The starting design was a 116-residue nanobody directed at an AlpA family transcriptional regulator from Acinetobacter.

Target sequence: MSSCKTHTKSNEIYQFLNKKTVCKLLRISINELREQELKDDLFPRGIKSGMSKQCGVKYRYDEIIDWHLKELARRQ

Starting nanobody: QLQLVESGGGLVQAGGSMRLSCAASGSILYYIMGWHRQAPGKQRELVAAIGSSATVYDDSVKGRFTISRDNTKNTVYLQMNSLKVEDTAVYYCARMGGFDESDRYWGQGTQVTVSS

This is the structural model for those sequences.
Amino acid sequence: MSSCKTHTKSNEIYQFLNKKTVCKLLRISINELREQELKDDLFPRGIKSGMSKQCGVKYRYDEIIDWHLKELARRQ
Amino acid sequence: QLQLVESGGGLVQAGGSMRLSCAASGSILYYIMGWHRQAPGKQRELVAAIGSSATVYDDSVKGRFTISRDNTKNTVYLQMNSLKVEDTAVYYCARMGGFDESDRYWGQGTQVTVSS
């Protein structure tokens, strides 16, 4: 079983992103993502999506998208 | 290829209201969707955008325009109230995407003309 599965409520469907995909979406480095998580309490929290050490942190796509939109608007 | 089809444009008197719709041929769930406009001789500009639930507006339309979405119908709306002559433009729907420029799709546009 090589894939990590999402652990959400059965009546809700969320798309999850790994760190690499979040970085591509936000056009930042992994180090910049780590810095963003540390300095901004409003940045979406990553969650562990499985019990395996190999299952890394995942982010809800909807939370990332809304944060990204608000960040773009703040620069205006 | 995703197709976006705008509708609802036309001629309206200043002070009036109009609702634009944007029907997508595929899922828009979890994409940033937006309305842009382009007046003659001007650059295309963002009017409003909507994420999952967050919205942003250009200052010139705040309080007058409302963007919304219905993900089950793959449709985005722009409610335009208190219209002004300077709102006259071709309005374009876009799926703006987040991954790169290749994920952005545009509709062909709908004309909105506001007469005094």

All structures and binding effects described here were predicted by computation, and none was measured experimentally. Residues are numbered sequentially along each chain, not by an antibody scheme.

In the binder's CDR1, Tyr30 lay against target Gln15 and Tyr61 and hydrogen-bonded to the backbone of target Ile13, while Ile32 rested on target Ile65 and Leu69. In CDR2, the backbone of Ser52, Ser53 and Ala54 hydrogen-bonded to target Asp66, and Val56 met target Leu69 and Ala73. Phe99 of CDR3 touched target Thr21. Each candidate carried one binder mutation and was compared with the baseline, the best design up to that point.

## Candidate 1: Ser53

With lysine in place of Ser53, the binder was predicted to bind about as before. The serine's side-chain hydrogen bond to target Asp66 disappeared, but the backbone bond survived, suggesting that the hydroxyl was dispensable. Serine was retained.

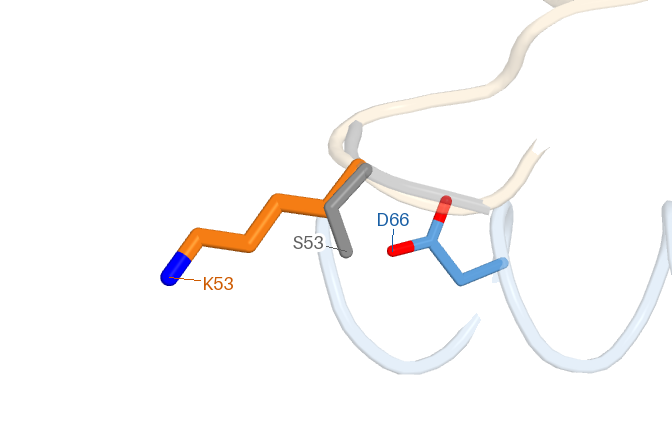
Lysine in place of Ser53 beside target Asp66, with the old side chain gray, the new one orange and the target blue. Dashes in these pictures mark polar contacts in a single prediction; the description keeps to bonds found in a majority of the models.

## Candidate 2: Ser52

Arginine in place of Ser52 was a large predicted regression from the baseline. Serine had sat against target Asp62, its backbone bonded to target Asp66. The variant could not be placed reliably, so contacts did not explain why a positive side chain fared so badly beside these acids.

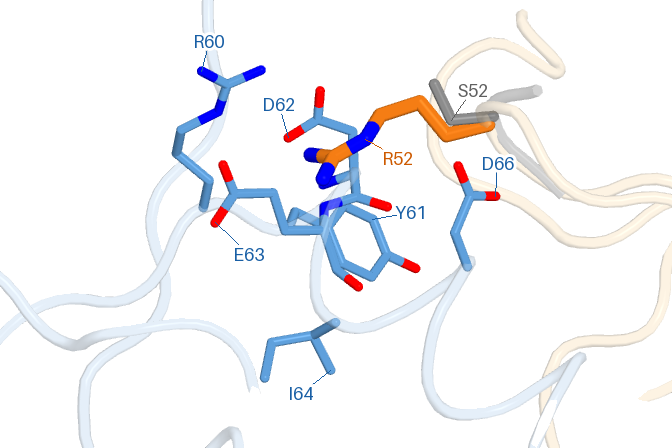
Arginine in place of Ser52, laid onto the earlier pose, near target Arg60, Tyr61, Asp62 and Asp66.

## Candidate 3: Tyr30

The mutant with glycine in place of Tyr30 showed diminished binding in the model. No dependable pose emerged. Removing the side chain that had reached target Ile13, Gln15 and Tyr61 probably cost buried surface, and glycine may also have loosened CDR1.

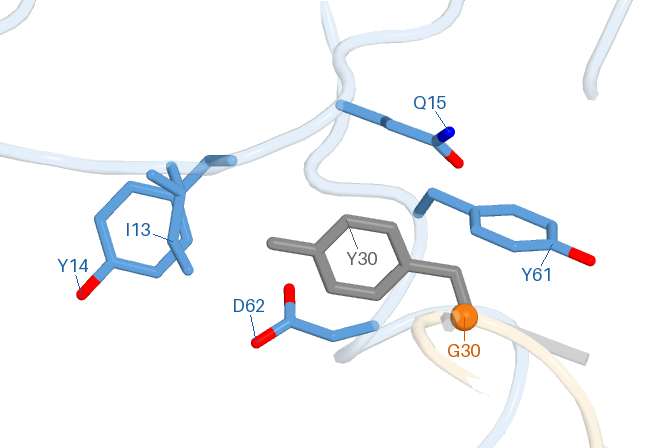
Glycine in place of Tyr30, with target Ile13, Gln15 and Tyr61.

## Candidate 4: Gly51

What isoleucine in place of Gly51 produced was far weaker predicted binding. This CDR2 glycine had only grazed target Ile65, Asp66 and Leu69, and the variant's position was uncertain. The loop may have run too close to the target helix to admit a branched side chain.

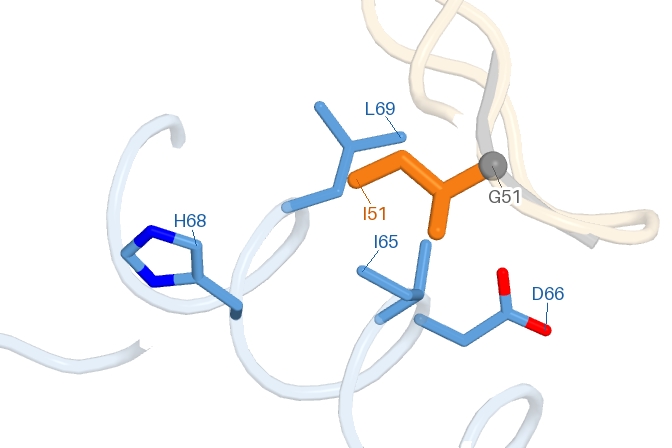
Isoleucine in place of Gly51, laid onto the earlier pose, with target Ile65, Asp66, His68 and Leu69.

## Candidate 5: Gly51

With phenylalanine in place of Gly51, the computed affinity was far lower than the baseline's. An aromatic ring might in principle have suited target Ile65 and Leu69, which glycine scarcely reached, but no trustworthy complex resulted. Lack of room was again a plausible cause.

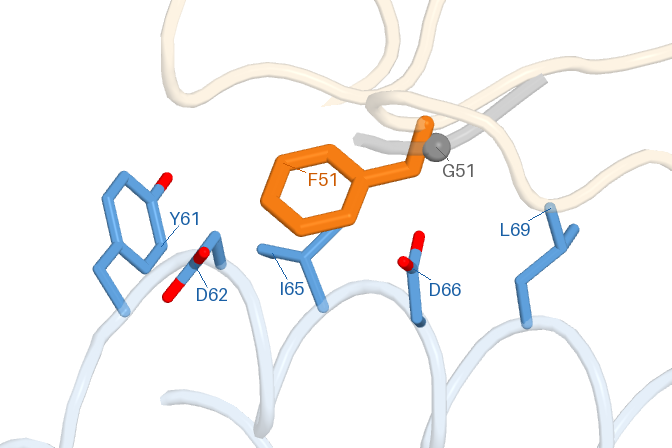
Phenylalanine in place of Gly51, superposed on the earlier pose, with target Tyr61, Ile65, Asp66 and Leu69.

## Candidate 6: Ala54

With lysine in place of Ala54, the binder was expected to bind more tightly, and it became the baseline. Lysine kept alanine's backbone hydrogen bond and packing with target Asp66 but no longer touched target Lys70. In CDR3, binder Gly98 gained a hydrogen bond between its backbone and that of target Leu25. Positive charge near the aspartate may have helped, although no salt bridge appeared, and the new CDR3 bond could also have contributed.

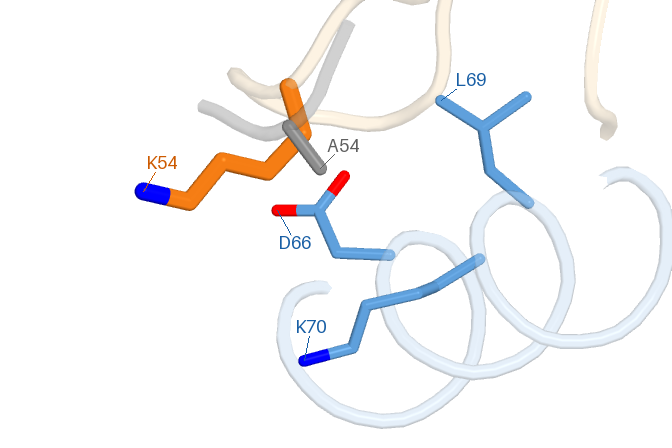
Lysine in place of Ala54, with target Asp66, Leu69 and Lys70.

## Candidate 7: Gly97

Aspartate in place of Gly97 was a predicted improvement on the baseline and was carried forward alongside Lys54. Glycine had only brushed target Leu25 and His68, whereas aspartate lay against Arg27, in a target loop, and formed a salt bridge with it. Binder Tyr105 also gained a hydrogen bond to that arginine. These gains apparently outweighed any repulsion from binder Arg95, which now lay close to it.

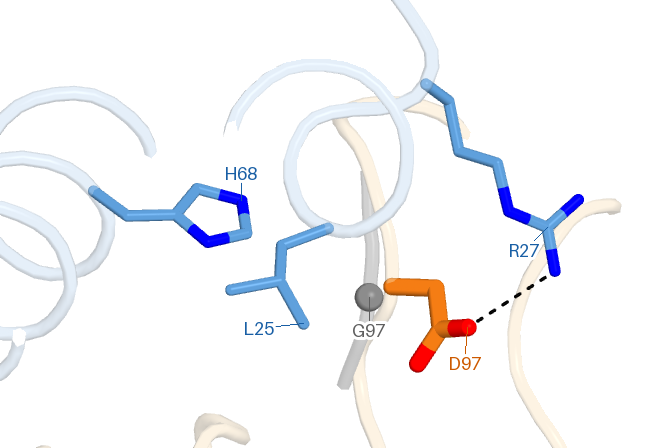
Aspartate in place of Gly97, with target Leu25, Arg27 and His68.

## Candidate 8: Gly98

In the mutant with asparagine in place of Gly98, modelled binding was greatly diminished. The glycine backbone had hydrogen-bonded to target Leu25 and His68, and the variant had no well-defined placement. Those bonds may have required a close approach or a backbone conformation that a side chain would hinder.

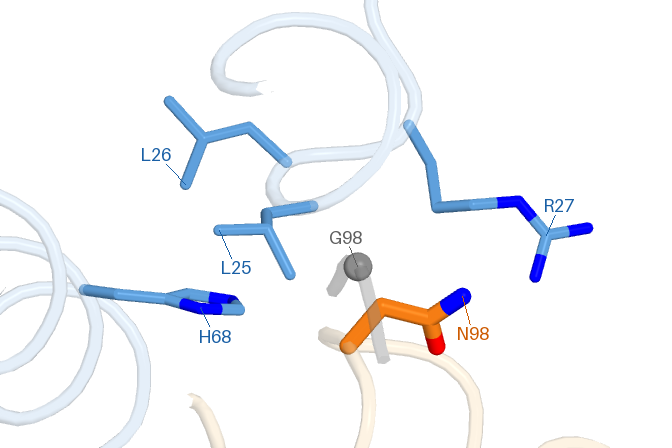
Asparagine in place of Gly98, with target Leu25, Leu26, Arg27 and His68.

## Candidate 9: Gly51

Methionine in place of Gly51 produced much weaker predicted binding. The complex could not be modelled with confidence. Even a flexible, unbranched side chain thus fared poorly where glycine had skimmed the target helix, which pointed to a limit on size more than on shape.

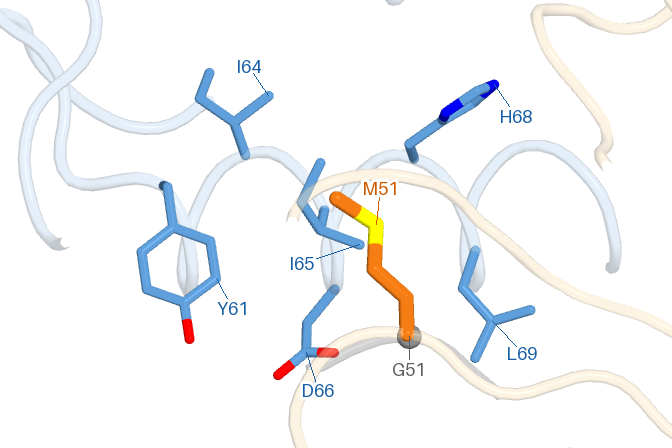
Methionine in place of Gly51, laid onto the earlier pose, with target Ile65, Asp66, His68 and Leu69.

## Candidate 10: Gly98

The predicted affinity of the variant with glutamate in place of Gly98 was far below the baseline's. No reliable pose showed what became of the backbone bonds to target Leu25 and His68. Any attraction to nearby target Arg27 seemingly could not compensate for losing glycine.

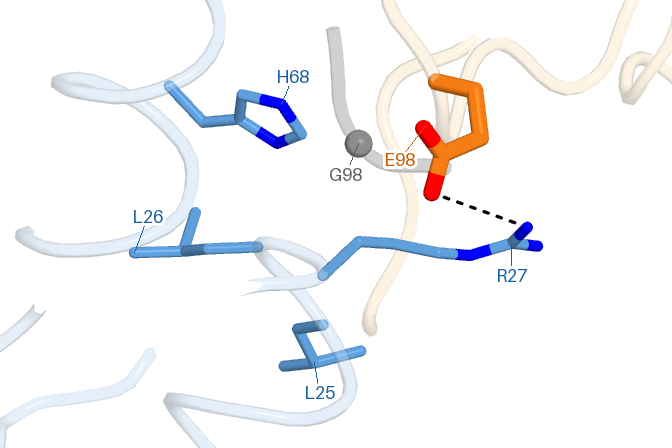
Glutamate in place of Gly98, with target Leu25, Leu26, Arg27 and His68.

## Candidate 11: Ser52

With isoleucine in place of Ser52, the binder was predicted to bind more loosely. Isoleucine touched target Tyr61 and Ile65 as well as Asp62, but the backbone bond to target Asp66 was gone. CDR1 contacts also shifted. Binder Ile32 gained target Ile65 and Leu72, binder Leu29 left target Tyr61, and binder Tyr30 traded packing with target Leu17 and Leu25 for a backbone bond to that tyrosine. The new contacts apparently did not repay the losses.

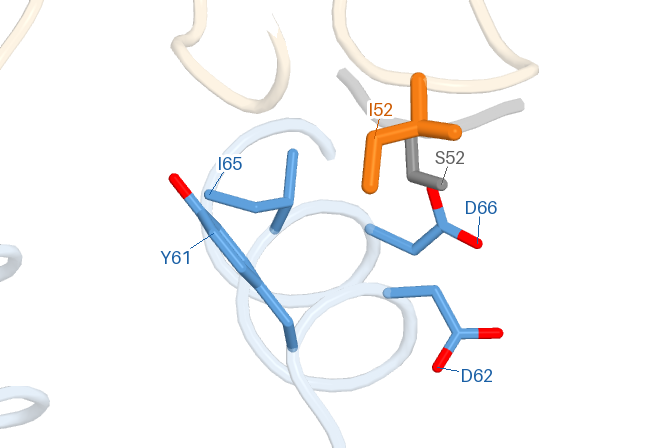
Isoleucine in place of Ser52, with target Tyr61, Asp62, Ile65 and Asp66.

## Candidate 12: Ile32

Valine in place of Ile32 was a computed improvement and joined Lys54 and Asp97 in the baseline. In the preceding baseline, isoleucine had contacted target His68 and Leu69. Valine kept these and also reached target Ile65 and Leu72. The shorter side chain may have let CDR1 settle closer to this largely hydrophobic helix face.

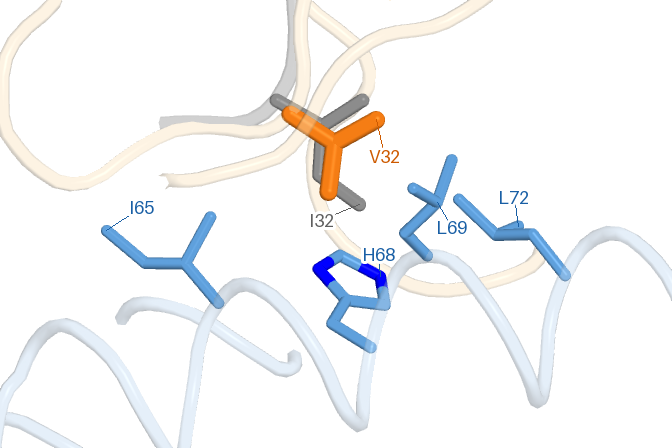
Valine in place of Ile32, with target Ile65, His68, Leu69 and Leu72.

## Candidate 13: Asp103

The mutant with proline in place of Asp103 had diminished predicted binding. This CDR3 aspartate had formed a salt bridge with target Arg27, whereas proline made no lasting target contact. Binder Asp97 lost its bridge too, though binder Asp100 gained one, and binder Arg104 replaced Arg95 as the like charge near the target arginine. Both the missing carboxylate and a reshaped loop could have been responsible.

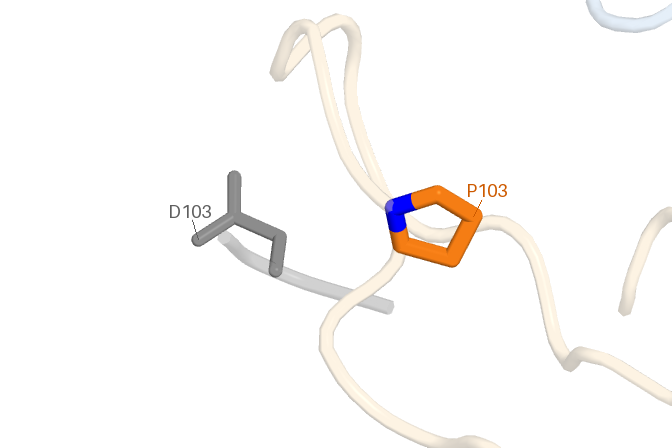
Proline in place of Asp103, with the old binder laid onto the new pose and no target residue close enough to draw.

## Candidate 14: Gly98

What proline in place of Gly98 produced was far weaker computed binding. Proline met target Leu26 and His68 and made a backbone bond to target Arg75, while binder Phe99 gained target Ile28. However, glycine's bonds to target Leu25 and His68 vanished, as did those from binder Ser53 and Lys54 to target Asp66. Proline is rigid and lacks an amide hydrogen, and its disturbance seemed to extend to CDR2.

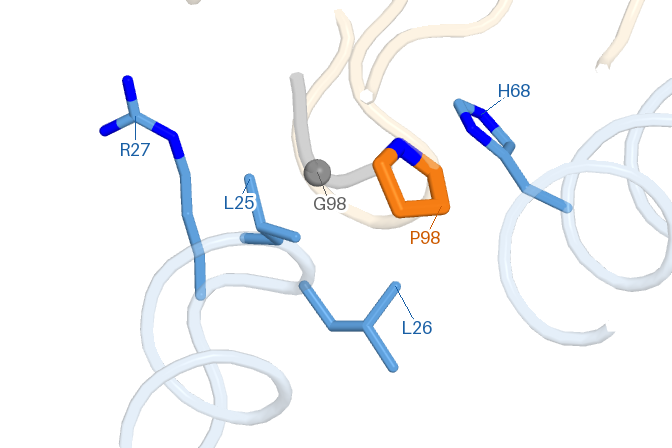
Proline in place of Gly98, with target Leu25, Leu26, Arg27 and His68.

## Candidate 15: Asp97

With leucine in place of Asp97, the modelled affinity was about the same as the baseline's. Leucine gave up the salt bridge but still lay against target Arg27 and added target Leu25, and binder Arg95 was no longer near that arginine. Extra packing and less repulsion may have offset the lost bridge. Aspartate was kept.

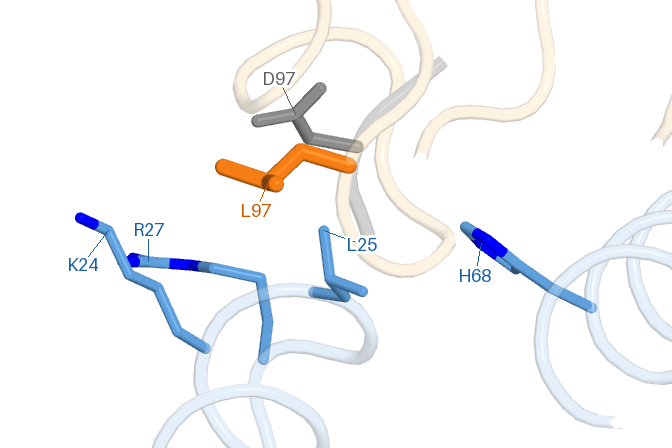
Leucine in place of Asp97, with target Lys24, Leu25, Arg27 and His68.

## Candidate 16: Ile50

With proline in place of Ile50, the binder was expected to bind much more loosely. Isoleucine had made only marginal contact with target Leu69, whereas proline met target Tyr61 in a different overall pose. Proline may have distorted the backbone at the base of CDR2.

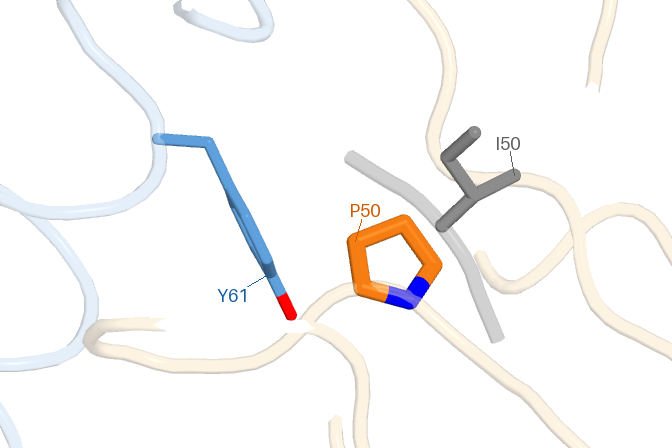
Proline in place of Ile50 near target Tyr61, with the old binder laid onto the new pose.

## Candidate 17: Ser52

Tyrosine in place of Ser52 brought essentially no predicted change from the baseline, and serine stayed. Tyrosine added contact with target Tyr61 while keeping target Asp62 and the backbone bond to target Asp66. Bulk alone was therefore unlikely to explain the earlier losses here. Arginine's charge and isoleucine's branching may have mattered, although each was tested on a different baseline.

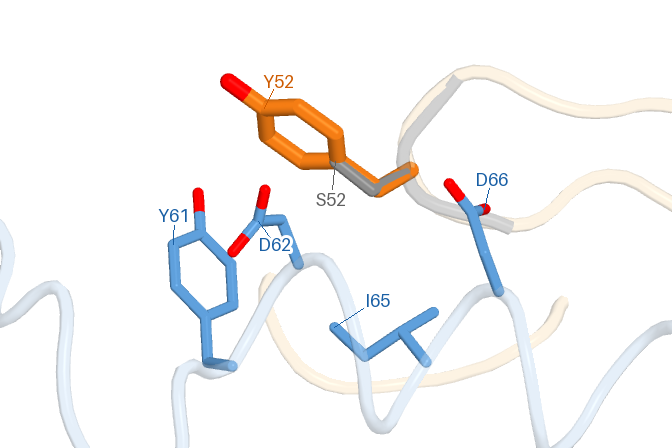
Tyrosine in place of Ser52, with target Tyr61, Asp62, Ile65 and Asp66.

## Candidate 18: Tyr30

In the mutant with phenylalanine in place of Tyr30, predicted binding was roughly preserved, and the baseline stood. The ring still rested on target Leu17, Leu25 and Tyr61, and it also touched target Gln15. Together with the glycine result, this suggested that the ring mattered more than the hydroxyl.

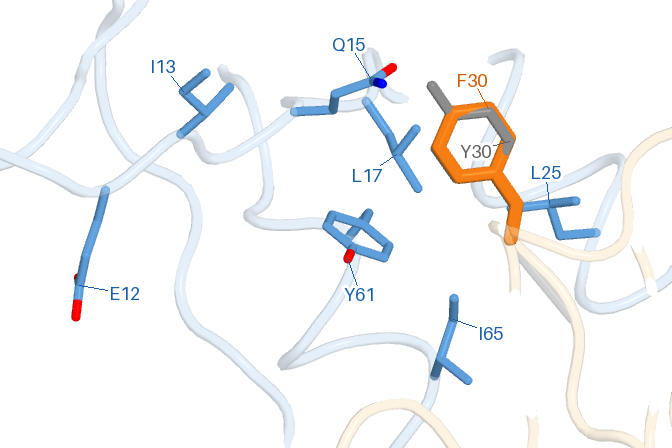
Phenylalanine in place of Tyr30, with target Gln15, Leu17, Leu25 and Tyr61.

## Final design and target preferences

The best design carried valine in place of Ile32, lysine in place of Ala54 and aspartate in place of Gly97. Its predicted binding was far better than that of the starting design, and its interface was modelled with confidence.

Final nanobody: QLQLVESGGGLVQAGGSMRLSCAASGSILYYVMGWHRQAPGKQRELVAAIGSSKTVYDDSVKGRFTISRDNTKNTVYLQMNSLKVEDTAVYYCARMDGFDESDRYWGQGTQVTVSS

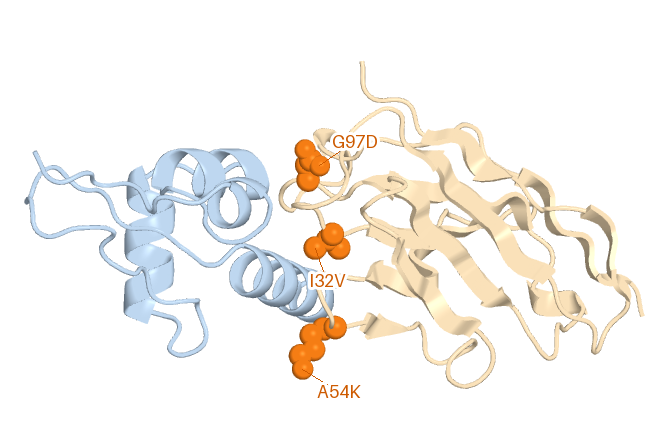
The whole final complex, with the target pale blue, the binder pale orange and the side chains that differ from the start as orange spheres.

The predictions favored a binder that covered the target's hydrophobic surface with closely fitting side chains. In CDR1, that meant an aromatic ring at position 30, against target Leu17, Leu25 and Tyr61, and a compact valine at 32, against the helix bearing target Ile65 and Leu72. Binder Phe99 ended among target Leu26, Trp67, His68, Glu71, Leu72 and Arg75, although no mutation tested its contribution.

Polar contacts flanked this surface. The favored CDR2 held target Asp66 through the backbone of positions 52 to 54, with serine or tyrosine at 52, serine or lysine at 53, and lysine at 54. The favored CDR3 bonded to target Leu25 and His68 through Gly98, and met target Arg27 with aspartate at 103 and either aspartate or leucine at 97.

The predictions argued against arginine or isoleucine at binder position 52 and against proline at 50, 98 or 103. Most consistently, they favored keeping glycine at 51 and 98, where every side chain tried brought a large loss in computed binding.